The starting design is a nanobody modelled against a DUF7662 domain-containing protein from Bacillota. Its structures and every effect on binding described here are a prediction model's educated guesses, and none has been measured.

Target sequence: MHRRKSNKGKYYPLEEYLMSCGSSCVKLSFEDLEKIIGDSLPPSASKHRTWWANGGHVQAFAWLRAGYKVEEVSLGDYVVFVKKEGFYGS

Starting nanobody: DVQLVESGGGVVQPGGSLRLSCVASGYTSSTYLMGWYRQAPGKEREKVAHILGKTNAIYADSAKGRFTISRDESKNTVYLQMNSLRPEDTAAYYCRAYNFKEGLEYWGQGTLVTVSS

In silico complex, binder last:
């Protein structure tokens, strides 16, 4: 049983997805991201590369806690996550 | 509620091919993460592949280059095309549907694949 209507935040489903992938490199379209989170991405995600920074913002905790970092983003189109080796990429 | 029925398993020679089908009922599958898992005797169940939406597929290393997951939303069906089969692919194959927003998962009954000469 996987009940997930929780207070873990809007982006927790992304953390869960990335933890389940098992791939060192995960490319997701913005459309697929919205399917994962069950909600629309904010306009800033399509307008500002800084929204995708690997720290400082709540959304970054989702991929960082899953052991990934953003490697590439094409605003409004797709994002590429790569798996970190160890805590800080060892 | 979602129900999943797998089919297409059987006995095949090494190097052969099989196509597994998973028919979902009780829900449109467009918002679900659909996947194929397998469990060989004495081993833990492992992911083979999953597909998000129509085209976003990810494969386990053991499946890359040989297996293809695909989805036909009009038939509410997910497929696993298995080519170049090896004896180590022998397992029960299970379909999984998962909804991240609700945290609910569903499994099929499994279909047996045996690869032996």
């Amino acid at each position: 049983m996987h009940r997930r209507k929780s207070n873990k935040g809007k982006y927790y489903p992304l953390e869960e997805y990335l933890m389940s992938c098992g791939s060192s490199c995960v490319k997701l379209s913005f459309e697929d991201l919205e399917k994962i989170i069950g909600d629309s991405l904010p306009p800033s995600a399509s307008k500002h590369r800084t929204w995708w920074a690997n720290g400082g913002h709540v959304q970054a905790f989702a991929w960082l806690r899953a052991g990934y970092k953003v490697e590439e983003v094409s605003l409004g189109d797709y994002v590429v996550f790569v798996k970190k080796e160890g805590f800080y990429g060892s | 509620d979602v129900q999943l029925v797998e089919s297409g398993g059987g006995v095949v020679q090494p190097g052969g091919s099989l196509r597994l089908s998973c028919v979902a009922s009780g829900y449109t599958s467009s918002t679900y993460l659909m996947g194929w898992y397998r469990q060989a005797p004495g081993k833990e169940r492992e992911k083979v592949a999953h597909i998000l939406g129509k085209t976003n597929a990810i494969y386990a290393d053991s499946a890359k280059g040989r297996f293809t997951i695909s989805r036909d939303e009009s038939k509410n069906t997910v497929y696993l095309q298995m080519n170049s089969l090896r004896p180590e692919d022998t397992a029960a194959y299970y379909c999984r549907a998962y909804n991240f927003k609700e945290g609910l998962e569903y499994w099929g009954q499994g279909t047996l694949v045996t690869v032996s000469s």

Residues are numbered sequentially along each chain, without an antibody numbering scheme. The nanobody sits on a largely helical patch around target Y17, against which binder L33 (CDR1), H50 and L52 (CDR2) and F100 (CDR3) all pack. H50 also hydrogen-bonds to Y17 and touches target C21, L52 reaches target D32 and I36, and F100 reaches target E16 and I36.

Around this centre, binder N56 hydrogen-bonds to target D32 and the K27 backbone, while binder I58 rests on target C21 and V26. Binder Y98 packs against target E16 and hydrogen-bonds to it. Binder K47, in the framework, and K101 bond to the backbones of target S20 and G38, respectively. Each candidate is compared with the incumbent, the best design so far.

The first candidate, I58→T + K101→F + L104→M, is predicted to be weaker than the incumbent. Threonine offers less nonpolar surface to target C21 and V26, and phenylalanine lacks the amine with which lysine can bond to the G38 backbone. Binder L104, in CDR3, only grazes target H2 to begin with. The model cannot place this candidate reliably, so the new contacts are unknown and no single mutation can be blamed.

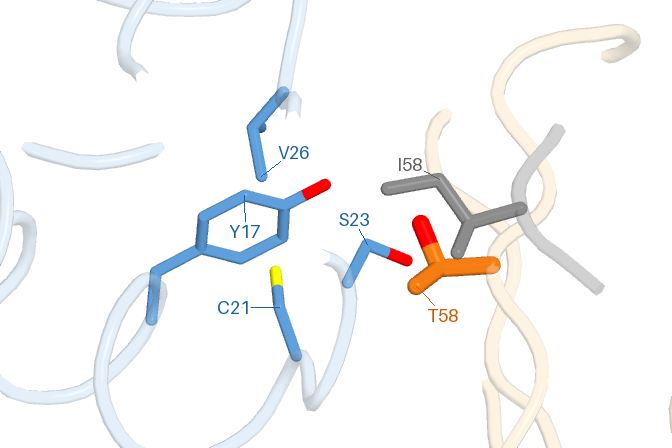
I58→T beside target Y17, C21, S23 and V26, with the old side chain in gray, the new one in orange and the target's residues in blue. Only one of the repeated predictions is pictured each time, with dashes for its possible hydrogen bonds; the text counts only contacts that most of the models share.

The N56→E variant is expected to bind the target worse. Asparagine's amide can donate hydrogen bonds to target D32 and the K27 backbone, whereas glutamate's carboxylate can only accept them and brings a negative charge toward D32. That mismatch is a plausible cause, though no dependable pose emerges to confirm it.

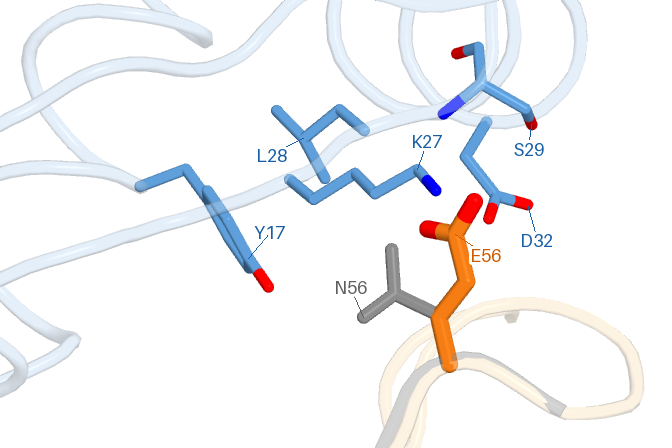
N56→E, laid onto the earlier design's pose, near target Y17, K27, L28 and D32.

For G53→A + I58→L + L104→S, the computed outcome is negative for binding. In the incumbent, binder G53 in CDR2 skims target D32 and K35, so even an added methyl group might crowd that spot. Leucine changes the branching of the side chain on target C21 and V26, and serine replaces a marginal contact with H2. The placement is again uncertain, leaving these effects unresolved.

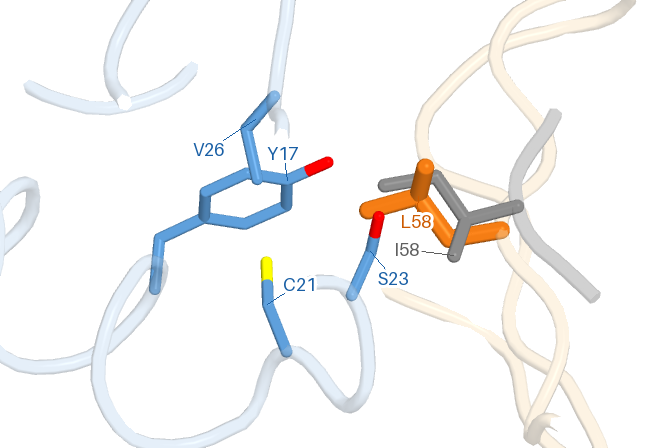
I58→L with target Y17, C21, S23 and V26.

After S30→N + N56→H + K101→E, predicted binding moves downward. Binder S30 in CDR1 only brushes target K35, but the other mutations replace hydrogen-bonding residues. Histidine puts a bulkier ring where asparagine meets target K27 and D32, and glutamate reverses the charge beside the G38 backbone. Either could be costly, but the model offers no trustworthy arrangement to inspect.

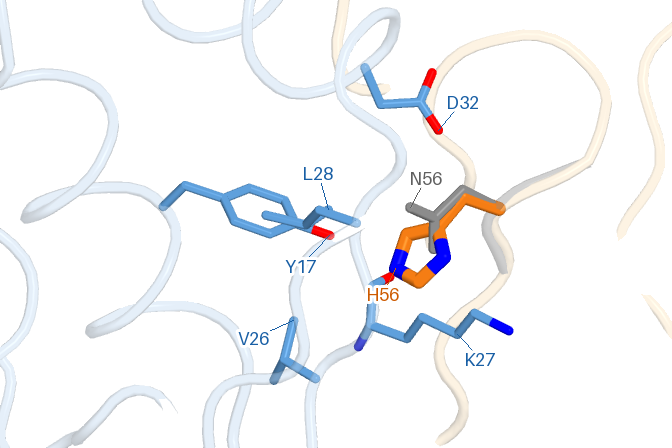
N56→H, laid onto the earlier design's pose, near target Y17, K27, L28 and D32.

With Y98→Q, the binder is predicted to hold the target more firmly. The tyrosine's packing and hydrogen bond with target E16 disappear, and glutamine finds no lasting partner. Elsewhere, binder K101 gains packing on target I37, while binder N56 loses its bond to target D32. The contacts do not readily explain the gain, but Q98 is carried forward in the new incumbent.

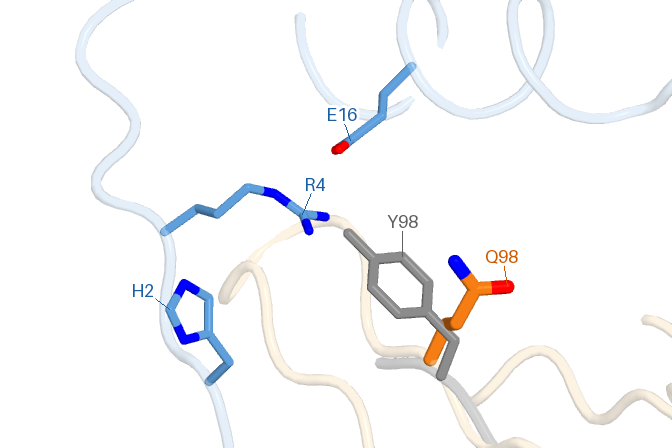
Y98→Q with target H2, R4 and E16.

In a word, the prediction for L52→N + E105→S is worse. Leucine packs against target D32 and I36, whereas the polar asparagine only grazes these and nearby Y17 and L28, and the nanobody shifts. Binder position 105, in CDR3, has no regular contact in either form. Lost nonpolar packing at 52 is the natural suspect, although the pair does not isolate it.

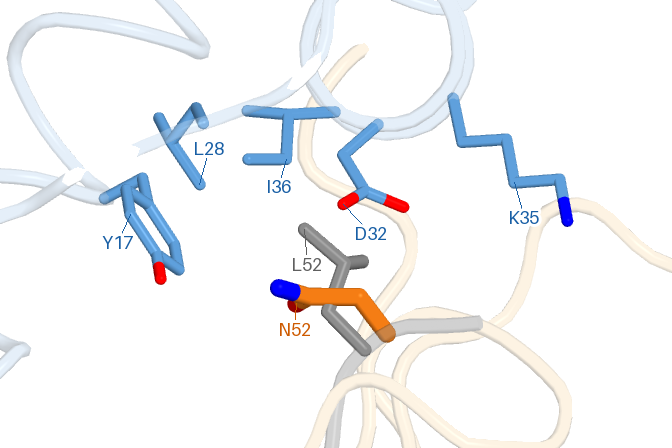
L52→N among target Y17, L28, D32, K35 and I36.

Set against the incumbent, L33→F + H50→Y + K101→H is predicted to be far weaker. Larger aromatic side chains replace both the leucine that packs on target Y17 and the histidine that hydrogen-bonds to it. The lysine lying along target I37 and G38 changes too. Crowding around Y17 is a reasonable inference, but the model settles on no clear binding mode.

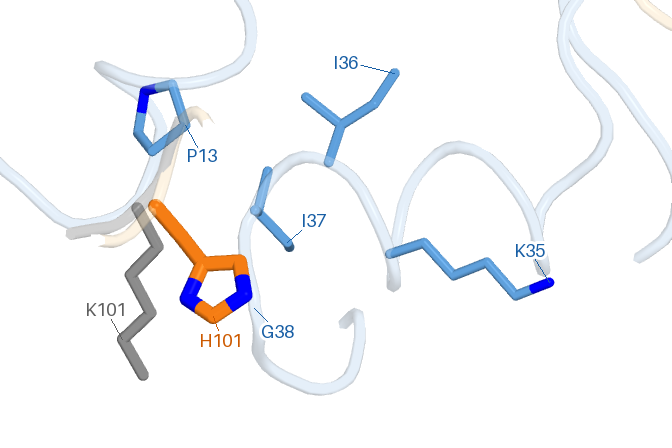
K101→H near target P13, K35, I36, I37 and G38.

The L104→G variant binds the target worse in the model. Neither residue keeps a contact with the target, yet binder N56, over in CDR2, loses its bond to the target K27 backbone. Glycine may loosen CDR3 and so alter how the nanobody sits, which would make the effect indirect.

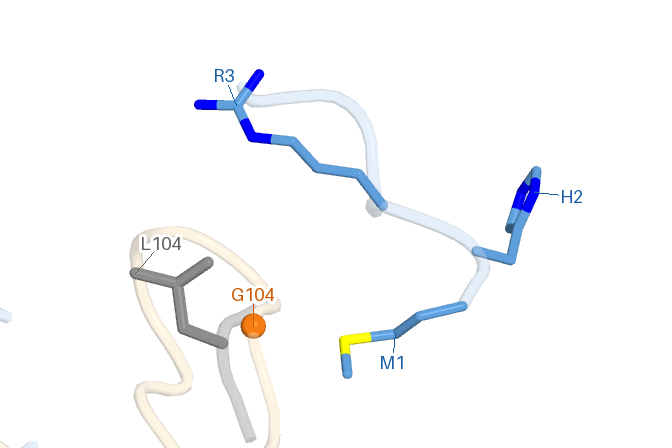
L104→G near target M1, H2 and R3.

For I58→D + E105→D, the computed outcome is positive for binding. Isoleucine, which in the incumbent packs on target C21 and S23, cannot hydrogen-bond through its side chain. Aspartate keeps the C21 contact and bonds to S23 and the G22 backbone, plausibly because this loop offers donors that suit a short carboxylate. Binder position 105 stays out of contact.

The neighbours adjust as well. Binder H50 gains packing on target S20 but loses its bond to Y17, binder N56 trades the target K27 backbone for D32, and binder K101 leaves target I37. D58 is the likelier contributor, though it is not tested alone, and both mutations join the incumbent.

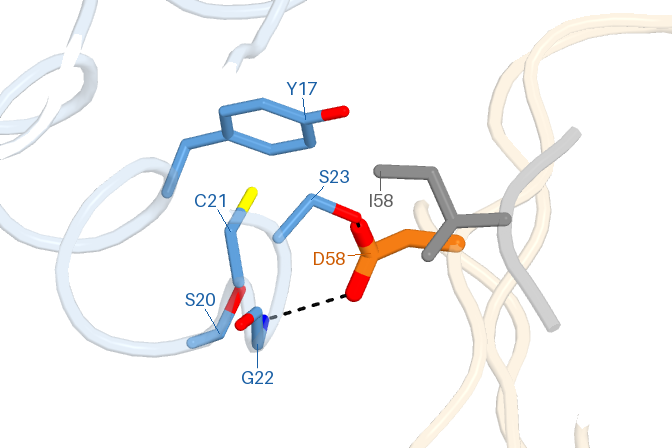
I58→D with target Y17, S20, C21, G22 and S23.

Per the model, D58→Y + Y106→A moves binding sharply downward. The new tyrosine lies against target G22 and S23 without reproducing aspartate's hydrogen bonds. The pose shifts, and binder H50 loses its packing on target S20. Bulk seems a poor substitute for a polar fit here, though removing the ring at binder 106, a CDR3 position with no steady target contact, may also matter.

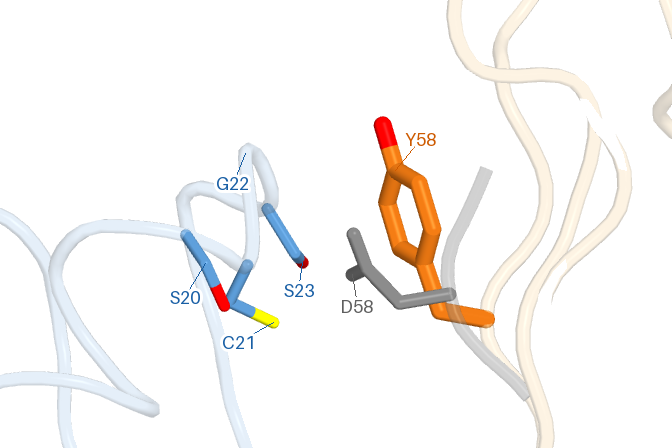
D58→Y against target S20, C21, G22 and S23.

With D58→G + G103→K, the binder is expected to hold the target much less firmly. Glycine at 58 gives up the contacts with target C21, G22 and S23, and binder H50 again leaves target S20. In CDR3, where G103 only skims target R3 and R4, lysine packs on target Y12 and forms a salt bridge with E16. Attractive as that looks, the candidate suffers, which fits the idea that D58 is an anchor.

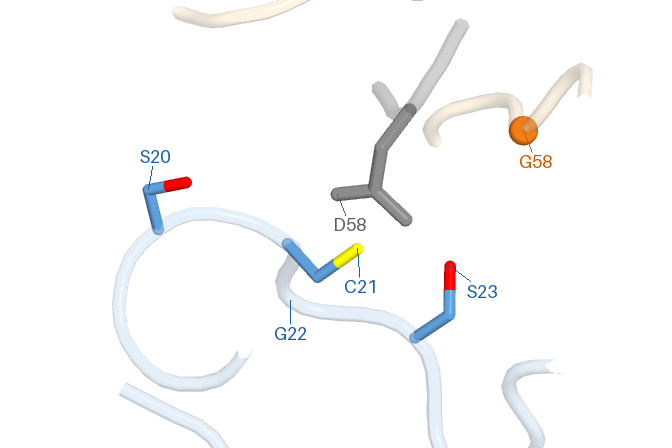
D58→G beside target S20, C21, G22 and S23.

The one-word forecast for N56→K + Y106→L is neutral. Lysine gives up asparagine's bond to target D32, but bonds to the K27 backbone and packs along L28 and D32. Binder H50 gains a hydrogen bond to target S20, binder L52 gains packing on target K35, and position 106 stays off the target. Unlike glutamate, lysine remains a donor and brings no negative charge toward D32, which may be why it is tolerated. The incumbent stays.

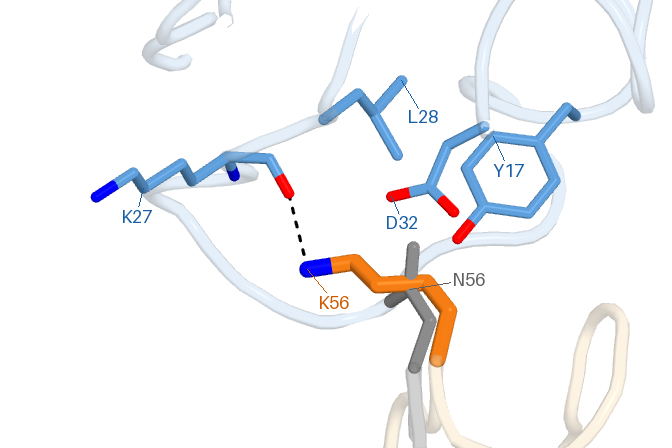
N56→K with target Y17, K27, L28 and D32.

Compared with the incumbent, D105→G comes out weaker in the prediction. Neither residue has a persistent target contact, so the contacts leave this unexplained. As at binder position 104, glycine might make CDR3 too flexible.

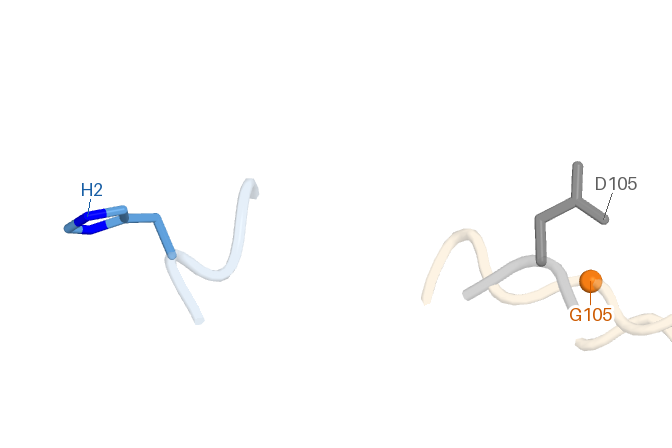
D105→G with target H2.

The T31→E + H50→L variant is predicted to bind the target far worse. In the incumbent, binder T31 in CDR1 packs on target K35, and binder H50 lies against target Y17, S20 and C21. Glutamate might seem a good partner for K35, but leucine removes a flat, polar ring from the centre of the interface. No reliable pose results, and although the central change is the more suspect, the two cannot be separated.

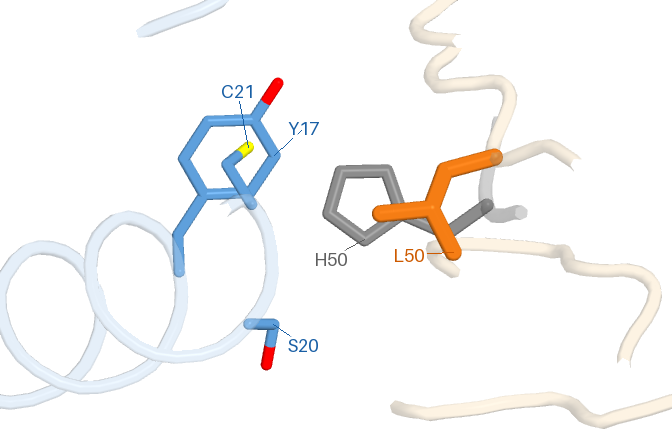
H50→L with target Y17, S20 and C21.

For E102→Y, the computed outcome is flat for binding. This CDR3 glutamate only grazes target R4 and K5, and tyrosine does much the same while also brushing R3. Such loose contact suggests that the negative charge contributes little, despite the basic neighbours. The incumbent is unchanged.

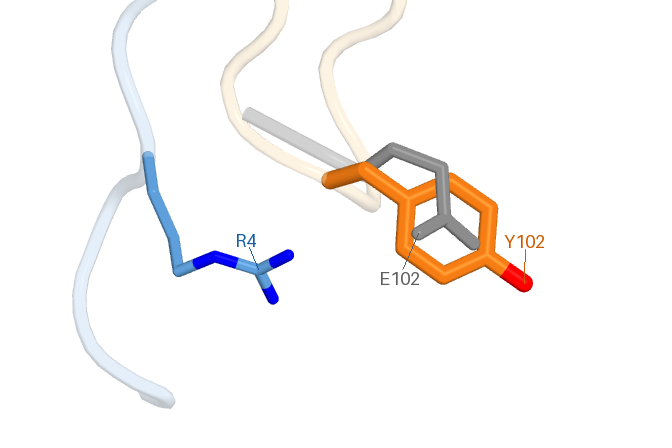
E102→Y beside target R4.

After F100→Y + E102→D, modelled binding moves downward. Tyrosine keeps phenylalanine's packing on target P13 and Y17 but exchanges E16 for I36, and the shorter aspartate loses touch with target R4 and K5. Binder H50 regains its bond to target Y17, while binder K101 loses its bond to the target G38 backbone. The added hydroxyl makes no steady hydrogen bond and may be unwelcome on this largely nonpolar surface, though D102 could share the cost.

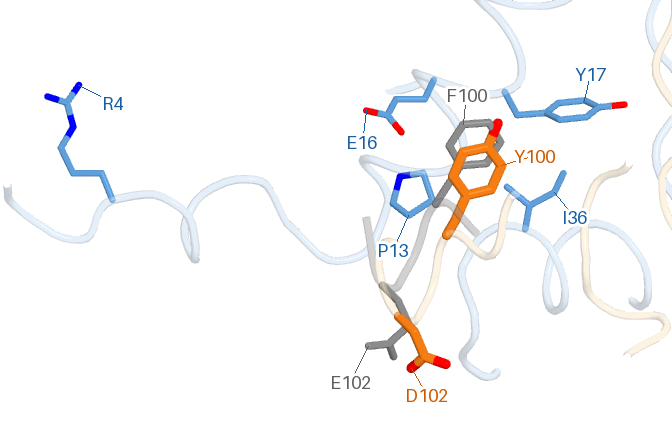
F100→Y and E102→D with target R4, P13, E16, Y17 and I36.

With G103→W, the binder is predicted to hold the target less firmly. Tryptophan packs on target Y12, where glycine has only faint contact with R3 and R4. The loop may need a small residue here, in which case the strain of fitting a large one could outweigh the added contact.

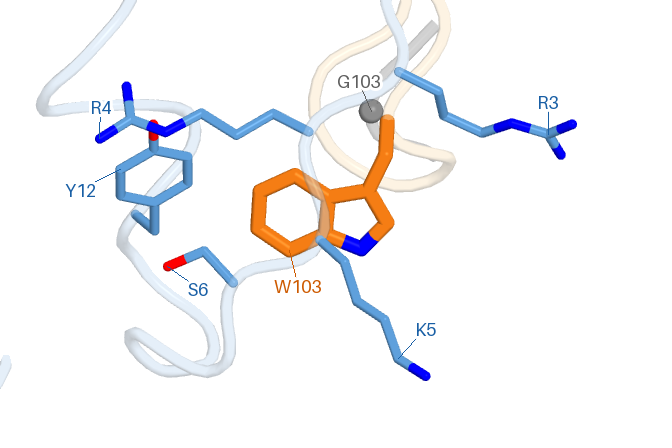
G103→W near target R3, R4, K5, S6 and Y12.

Summed up in a word, the prediction for T31→I + Q98→Y + E102→Y is better. The nanobody shifts, and I31 gives up threonine's contact with target K35. Its neighbour, binder Y32, now packs on target K35 and D32 and hydrogen-bonds to D32. The restored Y98 bonds to target E16 again, and Y102 packs on target H2. In exchange, binder H50 leaves target S20, and binder F100 leaves target P13 and E16.

Earlier, E102→Y alone is neutral and removing Y98 is favourable, so the gain seems to depend on the combination or on the background it enters. All three mutations are carried forward.

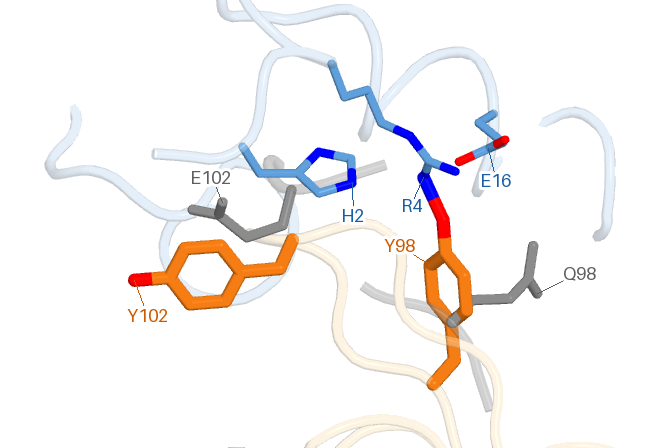
E102→Y and Q98→Y with target H2, R4 and E16.

Against this incumbent, A57→T + N99→Q + G103→S is predicted to be equivalent. Binder position 57 in CDR2 and positions 99 and 103 in CDR3 make no sustained target contact before or after. These modest changes appear to be tolerated, and they are not kept.

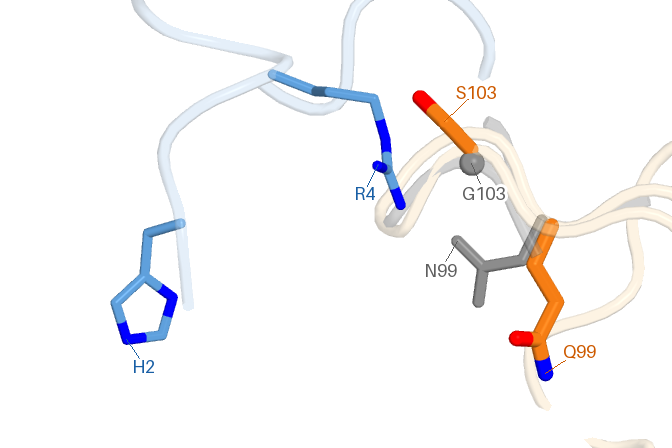
G103→S and N99→Q with target H2 and R4.

The best design overall therefore carries T31→I + I58→D + E102→Y + E105→D, with position 98 back at its original tyrosine. It is predicted to bind far better than the start, although the model is only moderately confident of its interface.

Final nanobody: DVQLVESGGGVVQPGGSLRLSCVASGYTSSIYLMGWYRQAPGKEREKVAHILGKTNADYADSAKGRFTISRDESKNTVYLQMNSLRPEDTAAYYCRAYNFKYGLDYWGQGTLVTVSS

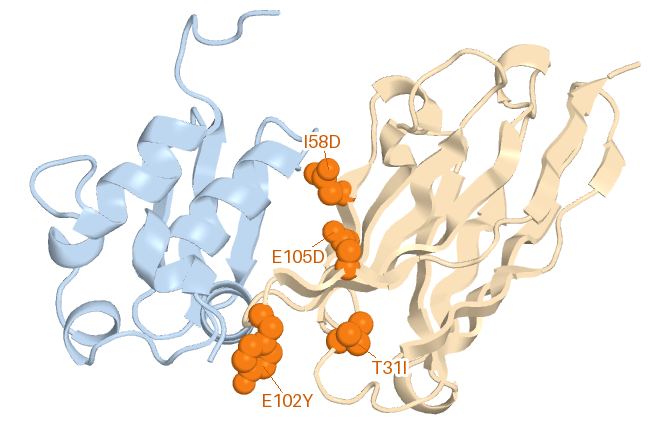
The whole final complex, with the target in pale blue, the binder in pale orange and the side chains that differ from the start as orange spheres.

The predictions favor a binder that fits closely around target Y17 and I36, with nonpolar side chains at L33, L52 and F100 and a histidine at 50 that can both pack and hydrogen-bond. Every candidate that alters this centre fares worse, though always with other mutations present.

At the rim, they favor well-matched polar groups: a short carboxylate at binder 58 for the target's C21–S23 loop, a donor such as asparagine or lysine at 56 for target K27 and D32, and binder K47 against the target S20 backbone. In the final pose, binder tyrosines at 32, 98 and 102 meet target D32 and K35, E16, and H2, respectively, though the value of Y98 and Y102 appears to depend on context.

The predictions argue against glutamate at binder 56, a large residue at 103 and glycine at 104 or 105, and probably also against extra bulk around target Y17 or giving up the hydrogen bonds of binder D58.